# Designing a minibinder against a viral protein kinase

The target is probable serine/threonine-protein kinase 2 from Autographa californica nuclear polyhedrosis virus.

Target sequence: MKPEQLVYLNPRQHRIYIASPLNEYMLSDYLKQRNLQTFAKTNIKVPADFGFYISKFVDLVSAVKAIHSVNIVHHNINPEDIFMTGPDFDLYVGGMFGSLYKTFIKNNPQNITLYAAPEQIKKVYTPKNDMYSLGIVLFELIMPFKTALERETTLTNFRNNVQQMPASLSQGHPKLTEIVCKLIQHDYSQRPDAEWLLKEMEQLLLEYTTCSKKL

Starting binder: MRFYVMLFDEDPDVKVTDEIAKQMLEVLKKLADDLGMLVFPPENPDVMKVLDEADDDISDDELDQKIIDVMIKFLPPGFEVKKKVYKISPP

Predicted starting complex, target first:
């Protein structure tokens, strides 16, 4: 009916066995295809408007809120660890065993992704790390990149606090822009928490889906 | 379904105690419904039988496959299963 993964923790051997869907694919692969379709001269069909992307982001925020409610920080939210499956593109968050390992076993240094908060580079680990990463994911959901270089440059510039919001986003979608800006603030104490974010995004989703239901 | 095994015992600096395993399991159980996970109980009788009957010299790969075969029994009918095991290290 509902489970997307089967999990067994072997208490005698200290092993974790995970079964995942065959038909899952990474959000990163979905976004690469979306970007190609957005900029293809002969193909102007895009999968969905902002309502679709906001609805997927709401699902992601709900998962992060749940993770934070049990005092776990994910630390590595990025589109390569977010999975989609089935005809409705049901979303689930991967990488939980890395988060559990860091929480209960050993906080090893790890590769820093483009989605890592600035303070993670300095080994400061808080739930607000995840809020920064969510802000970068939200930006990427709503703003297609023409090339991989543009994506890497833009996301690097956000972490270095030198990236301006595109005028098309700030003028056309000021509430989304404001939310992204709140999430990517370099002072992590100023970032909102997952509960606030979920409520804001659920309200915003209603606004986008109400407007987009007409032919 | 794909199967992954996370191997804690390959890091010589890692000591996973029974108490740590219990804490991780309790967190996974709390998250199960919210994250779409079904968490198998640690005392599943079929898994315990596999562990109790294993020879001391059983290979890790063979033991892993026997445990995965038990997990497969709990899948609804009609699921395609890829039995290749993907081993992952903690980050």
């Amino acid at each position: 009916m509902k489970p997307e993964q089967l999990v067994y923790l072997n208490p005698r051997q200290h092993r974790i066995y995970i079964a995942s869907p065959l038909n899952e694919y990474m959000l990163s692969d979905y976004l690469k295809q979306r970007n190609l379709q957005t900029f293809a001269k002969t193909n102007i069909k895009v999968p969905a408007d902002f309502g679709f992307y906001i609805s997927k982001f709401v699902d992601l925020v709900s998962a992060v809120k749940a993770i934070h409610s049990v005092n776990i920080v994910h630390h590595n939210i990025n589109p390569e660890d977010i999975f989609m499956t089935g005809p409705d593109f049901d979303l689930y968050v991967g990488g939980m065993f890395g988060s559990l390992y860091k929480t209960f076993i050993k906080n090893n240094p790890q590769n820093i992704t483009l989605y890592a908060a600035p303070e993670q580079i300095k080994k400061v680990y808080t739930p607000k790390n995840d809020m920064y990463s969510l802000g970068i994911v939200l930006f990427e959901l709503i703003m297609p990149f023409k090339t991989a270089l543009e994506r890497e440059t833009t996301l690097t510039n956000f972490r270095n606090n030198v990236q301006q919001m595109p005028a098309s986003l700030s003028q056309g979608h000021p509430k989304l822009t404001e939310i992204v800006c709140k999430l990517i603030q370099h002072d992590y104490s100023q970032r909102p928490d997952a509960e606030w974010l979920l409520k804001e995004m659920e309200q915003l989703l209603l606004e986008y889906t109400t407007c987009s239901k007409k032919l | 379904m794909r199967f992954y095994v996370m191997l804690f015992d390959e890091d010589p600096d890692v000591k996973v105690t029974d108490e740590i395993a219990k804490q991780m399991l309790e967190v996974l159980k709390k998250l199960a419904d919210d994250l779409g996970m079904l968490v198998f109980p640690p005392e599943n009788p079929d898994v315990m039988k596999v562990l109790d009957e294993a020879d001391d010299d059983i290979s890790d790969d063979e033991l892993d496959q026997k445990i995965i075969d038990v997990m497969i029994k709990f899948l609804p009918p009609g699921f395609e299963v890829k039995k290749k095991v993907y081993k992952i290290s903690p980050p």

All structures and binding effects described here come from computation rather than experiment.

## The first helix, first strand and tail

Problem: What do V16N/Q23W, in a binder loop and the first helix, do?

Solution: The pair probably scores below the starting design. Trp23 reaches beyond target Phe104 to Ile72, Leu100 and Thr103, but Asn16 gives up valine's contacts with target His14 and Ile105. Losing that nonpolar anchor may outweigh the added packing.

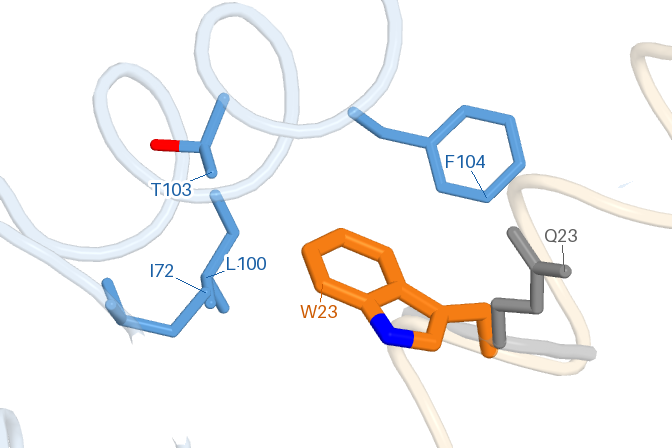
Q23W is shown with the old side chain gray, the new one orange, and target Ile72, Leu100, Thr103 and Phe104 blue. Here and below, any dashes link polar atoms that lie close in one sampled model; some don't hold up in repeat predictions, and the text doesn't count them.

Problem: How does P91N, at the binder's C-terminus, fare?

Solution: Predicted binding is probably weaker. Proline only grazes the target, whereas Asn91 hydrogen-bonds through its backbone to target Asn111. Binder Gly36, however, loses a backbone bond to target Gln5, which may matter more.

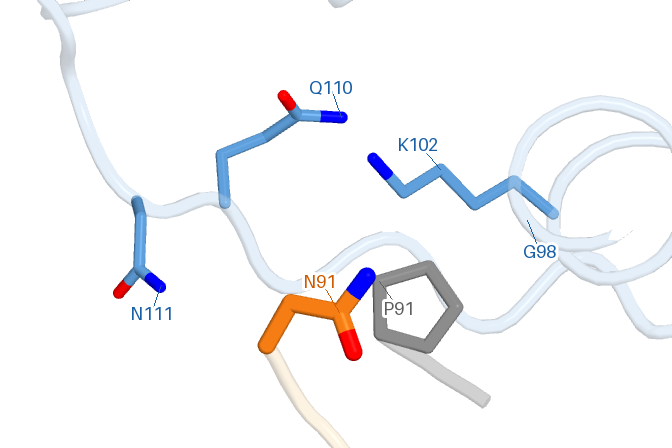
P91N appears beside target Gly98, Lys102, Gln110 and Asn111.

Problem: What follows from Y4L/P90A, in the first strand and tail?

Solution: This variant probably scores below the start too. Position 4 switches backbone partners from target Ile18 to Ser20, and position 90 moves from target Tyr101 to Lys106. The strand seems to slip into a less favorable register.

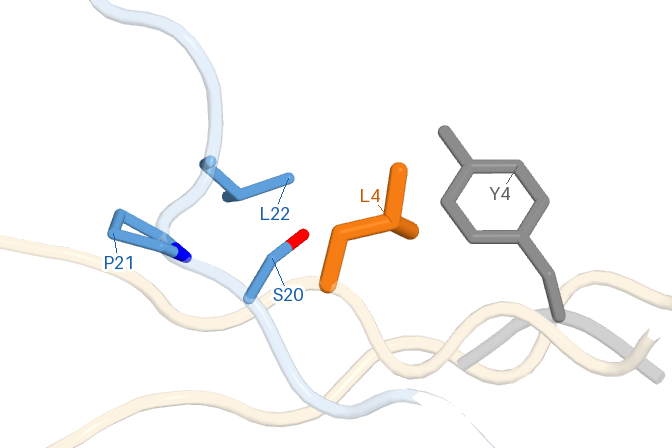
Y4L is shown near target Ser20, Pro21 and Leu22, with the old binder laid onto the new pose.

Problem: What if Y4L comes with a first-helix mutation, as Y4L/M24Y?

Solution: Predicted binding is weaker, so the start remains the working design. Leu4 keeps its backbone bond to target Ile18 this time. Tyr24 adds target Ile16, but binder Val27 and Leu28 leave target Leu100, suggesting that the rigid ring disturbs the helix's fit.

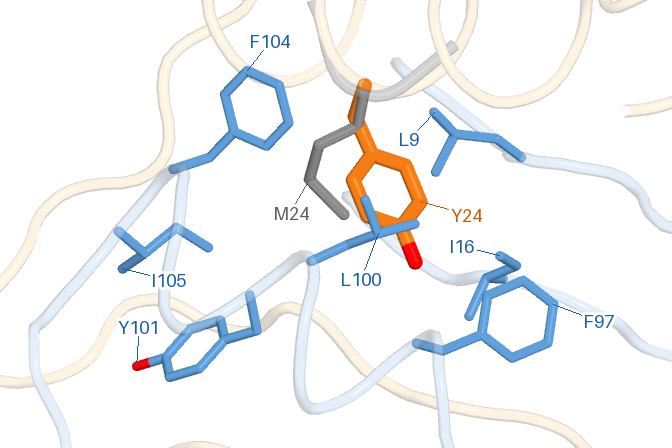
M24Y sits among target residues including Ile16, Leu100 and Phe104.

## The strand edges and third helix

Problem: What does G36Q do in the loop before the second strand?

Solution: It scores above the start and is carried forward. Gln36 preserves glycine's backbone bonds to target Glu4 and Gln5 and also rests against Glu4. That added surface plausibly helps.

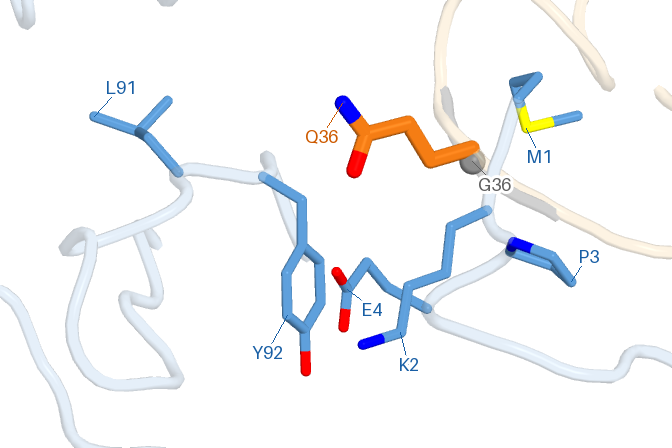
G36Q is drawn with target Met1 through Glu4, Leu91 and Tyr92.

Problem: How does the third helix respond to L63N/M71W?

Solution: The pair scores below the working design. Asn63 loses leucine's contact with target Gln13. Trp71 gains target Val7, Ile18 and Ala19 but abandons Tyr8. Either mutation could be responsible, and touching more residues need not mean fitting better.

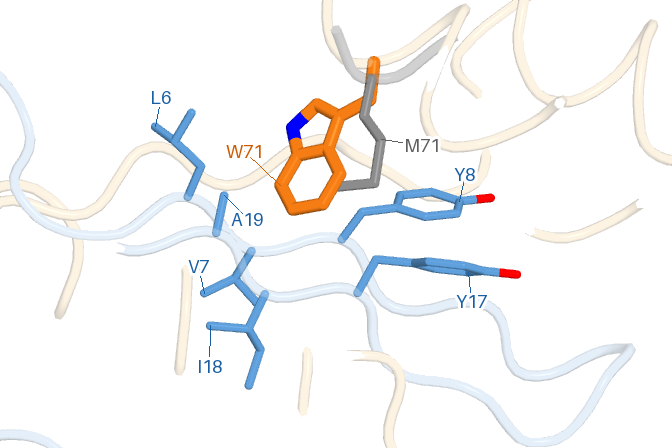
M71W is shown against target Leu6 through Tyr8 and Tyr17 through Ala19.

Problem: What about L63I alone?

Solution: Predicted binding is about the same, and leucine stays. Ile63 only brushes target Gln13, so leucine's closer packing there appears to contribute little.

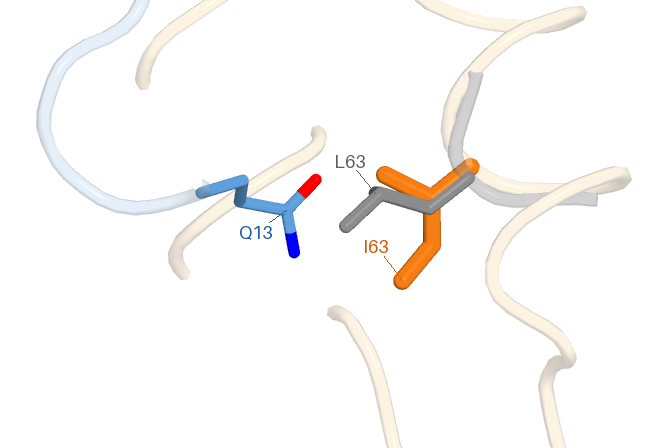
L63I appears beside target Gln13.

Problem: How do two tyrosines, R2Y/L25Y, fare in the first strand and first helix?

Solution: Together they weaken predicted binding. Tyr2 keeps the backbone bond to target Ser20 but loses arginine's packing against Leu22. Position 25 hardly reaches target Leu9 before or after. The local loss is at position 2, though this round cannot separate the two.

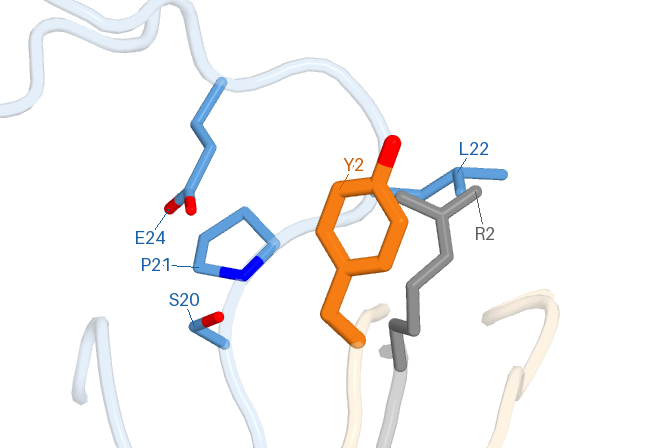
R2Y is drawn near target Ser20, Pro21, Leu22 and Glu24.

## The loop after the first strand

Problem: What happens with F8L, just past the first strand?

Solution: Predicted binding is far stronger, and Leu8 joins the working design. It retains the backbone bond to target His14 and packing with His14 and Ile105, while trading Leu9, Arg15 and Tyr101 for Ile16. Binder Asp18 and Lys22 also gain contacts around target Pro11 to His14. Removing the ring may let the first helix settle closer.

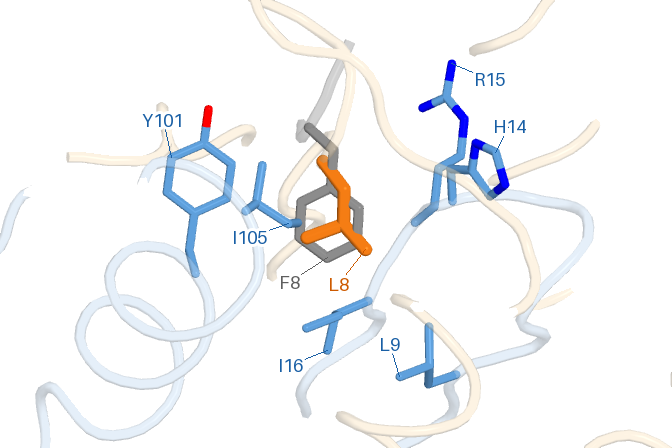
F8L is surrounded by target Leu9, His14, Arg15, Ile16, Tyr101 and Ile105.

Problem: What does removing the neighboring charge with D9N do?

Solution: It scores level with the working design and is not kept. Aspartate skims target His14 and asparagine skims Gln13, so neither seems to carry the interface.

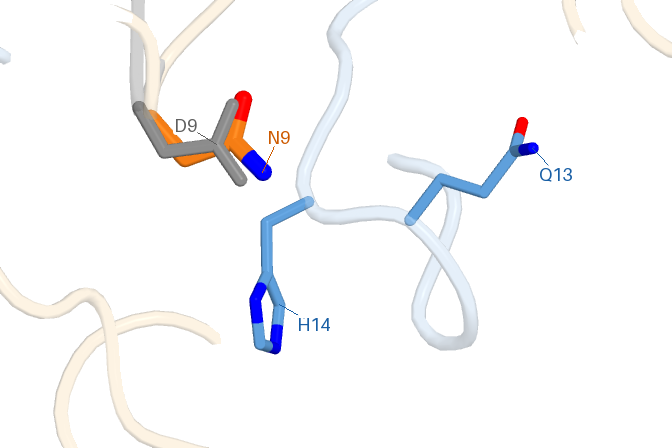
D9N lies near target Gln13 and His14.

Problem: How do the smaller side chains of L8V/L63T compare?

Solution: They score far below the working design. Val8 keeps the bond to target His14 and picks up Arg15 and Tyr101, but loses Ile105. Position 63 remains marginal against target Gln13. Valine may be too short here, although threonine could also unsettle the third helix.

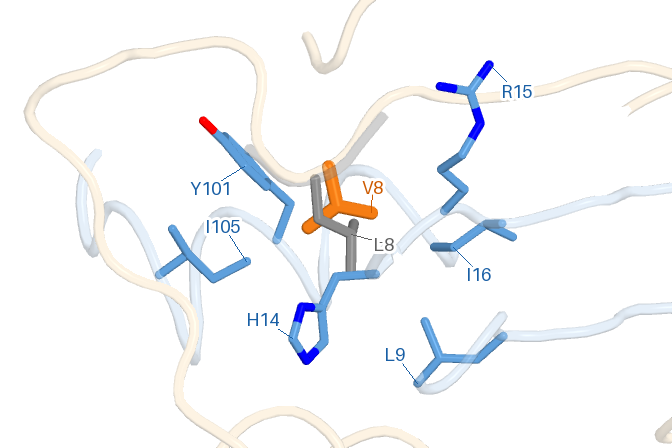
L8V is shown with target residues including His14, Ile16, Tyr101 and Ile105.

## The second strand and flanking helices

Problem: What comes of L38I/M71D, in the second strand and third helix?

Solution: Predicted binding is far weaker, and the pose shifts. Position 38 loses its backbone bonds to target Gln5 and Val7, pairing with Ala19 instead. Asp71 scarcely reaches target Tyr17, whereas methionine covers Leu6, Tyr8 and Tyr17. A short, charged side chain likely suits this hydrophobic patch poorly, though neither mutation is tested alone.

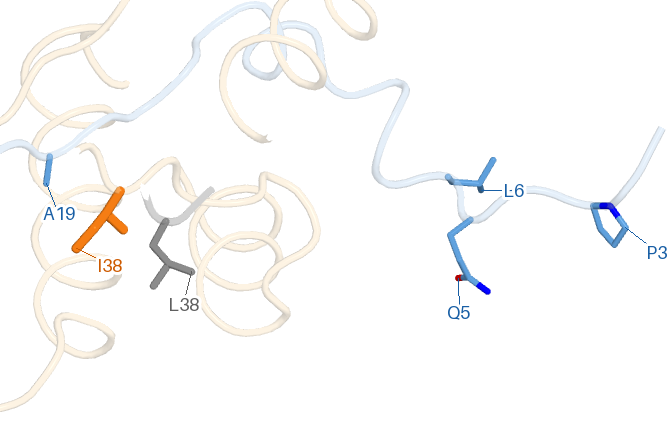
L38I is drawn with target Pro3, Gln5, Leu6 and Ala19.

Problem: What do the aromatic mutations I20Y/D64W do in the first and third helices?

Solution: The variant scores far below the working design. Tyr20, like isoleucine, contacts target Phe104. Trp64 still lies against target Tyr17 but forfeits aspartate's hydrogen bond to it and the salt bridge to Arg15. Those polar losses are the likelier cause.

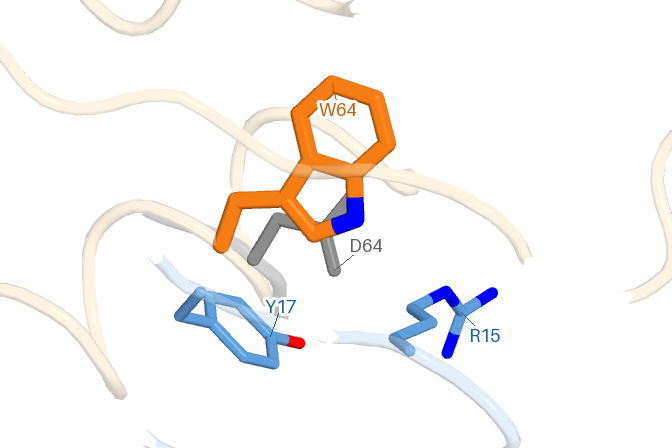
D64W faces target Arg15 and Tyr17.

Problem: How does F40W fare in the loop after the second strand?

Solution: Predicted binding weakens. Both rings contact target Leu6 and Tyr8, and the backbone bond to Val7 persists. Binder Leu25 loses target Leu9 and Pro11, so the extra bulk may act indirectly.

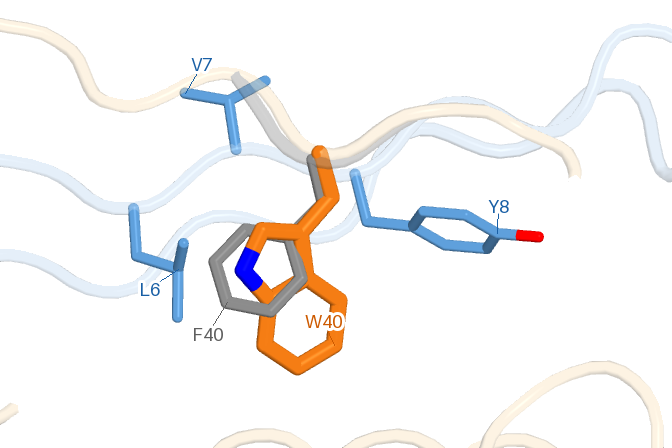
F40W sits beside target Leu6, Val7 and Tyr8.

Problem: What results from L25Y/Q36G, which restores the loop's glycine?

Solution: Predicted binding is essentially unchanged, and Leu25 and Gln36 stay. Tyr25 loses most of leucine's contact with target Leu9 and Pro11, while Gly36 retains only the backbone bonds. The contacts do not explain this tolerance, given the earlier gain from G36Q.

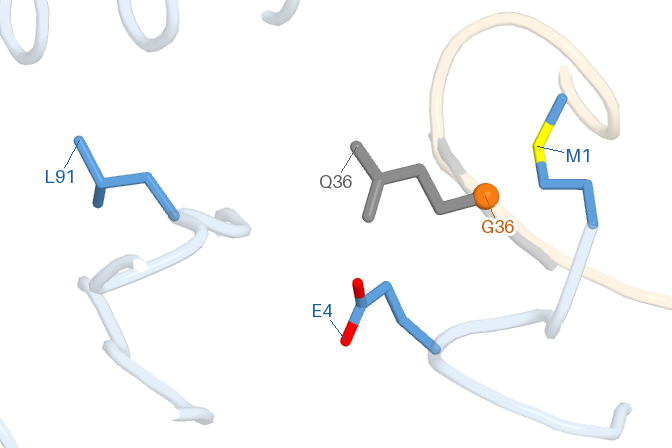
Q36G appears with target Met1, Glu4 and Leu91.

Problem: What does A21W do in the first helix?

Solution: It scores below the working design. Alanine touches only target Pro11, while tryptophan also spreads over Leu9, Asn10, His14 and Ile16. Binder Leu8 loses its packing with target His14 and Ile105, suggesting competition for space.

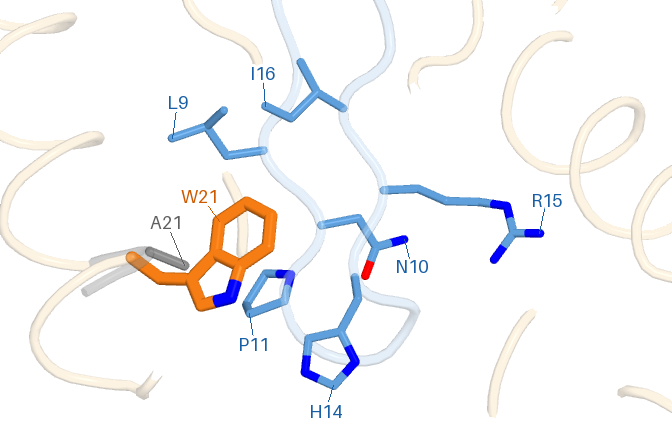
A21W is shown among target Leu9 through Pro11 and His14 through Ile16.

Problem: How does the adjacent charge reversal K22E compare?

Solution: The two designs score about equally, so lysine remains. Either side chain rests on target Pro11, a contact that presumably cares little about charge.

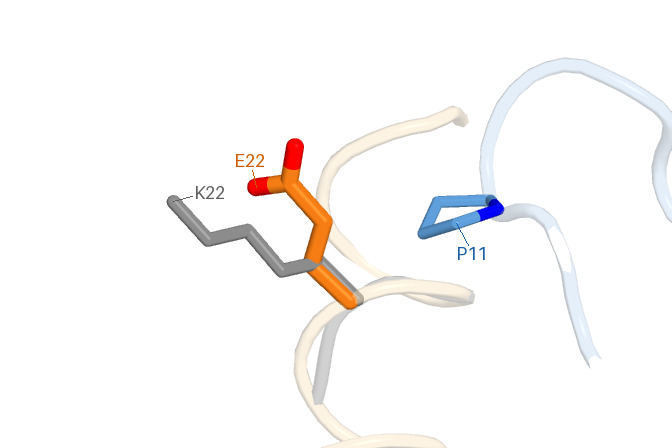
K22E lies next to target Pro11.

## Loops around the target's N-terminal strands

Problem: What happens when two loop residues shrink in F40L/L75V?

Solution: Predicted binding is slightly stronger, and both mutations are kept. Leu40 holds target Val7 and Tyr8 but releases Leu6, which Val75 also largely leaves. Binder Pro76 and Phe79 gain target Pro3 and Pro21, respectively. Smaller side chains may let the loops resettle, but neither earns the credit alone.

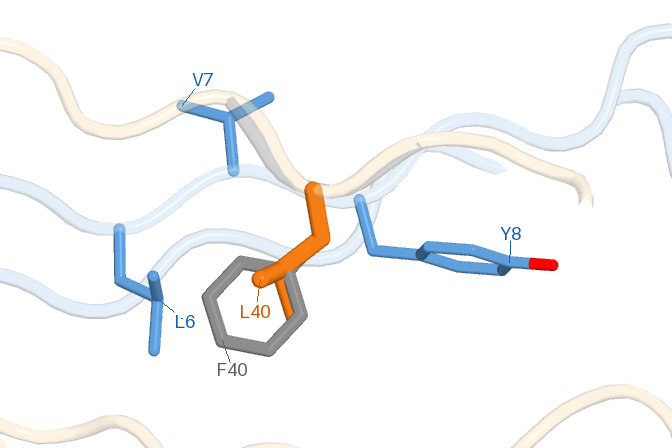
F40L is drawn against target Leu6, Val7 and Tyr8.

Problem: What does E80M do in the loop after the third helix?

Solution: Predicted binding holds about steady, and glutamate stays. Methionine makes less contact with target Leu22 than glutamate does, so being hydrophobic does not guarantee packing.

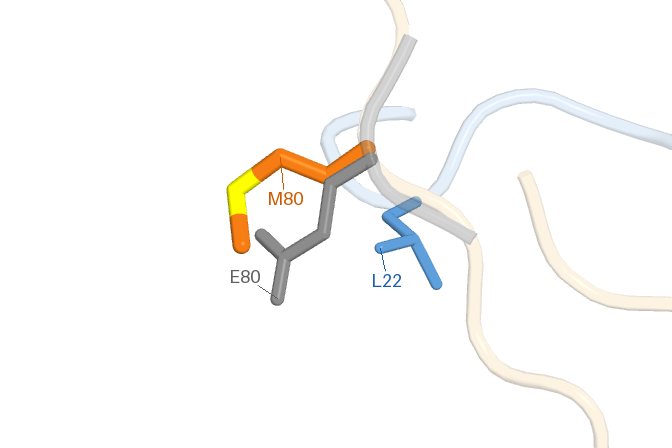
E80M appears beside target Leu22.

## The whole interface

The best design carries F8L/G36Q/F40L/L75V and scores far above the start, with a confidently predicted interface.

Final binder: MRFYVMLLDEDPDVKVTDEIAKQMLEVLKKLADDLQMLVLPPENPDVMKVLDEADDDISDDELDQKIIDVMIKFVPPGFEVKKKVYKISPP

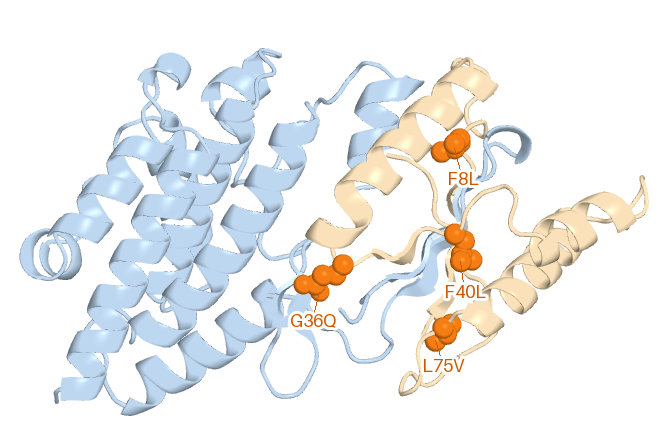
The final complex shows the target in pale blue and the binder in pale orange, with side chains that differ from the start as orange spheres.

The predictions favor backbone pairing along two target edges: binder positions 2, 4, 6 and 8 with target Ser20, Ile18, Ile16 and His14, and positions 36, 38 and 40 with target Glu4, Gln5 and Val7. Nonpolar binder Met24, Val27, Leu28, Leu31 and Leu35 cover the target's helices, including Val70, Leu100 and Phe104.

The clearest side-chain preference is leucine at binder position 8. Glutamine helps at 36 in one setting, and alanine is preferred to tryptophan at 21. Paired mutations more tentatively favor valine at 16, leucine at 38 and 40, aspartate at 64 facing target Arg15 and Tyr17, and flexible, nonpolar methionine at 71. Binder positions 9, 22, 63 and 80 tolerate the single mutations tried. The predictions discourage tryptophan at 21 or 40, and probably also a ring at 24, a charge at 71, or anything that displaces the paired strands.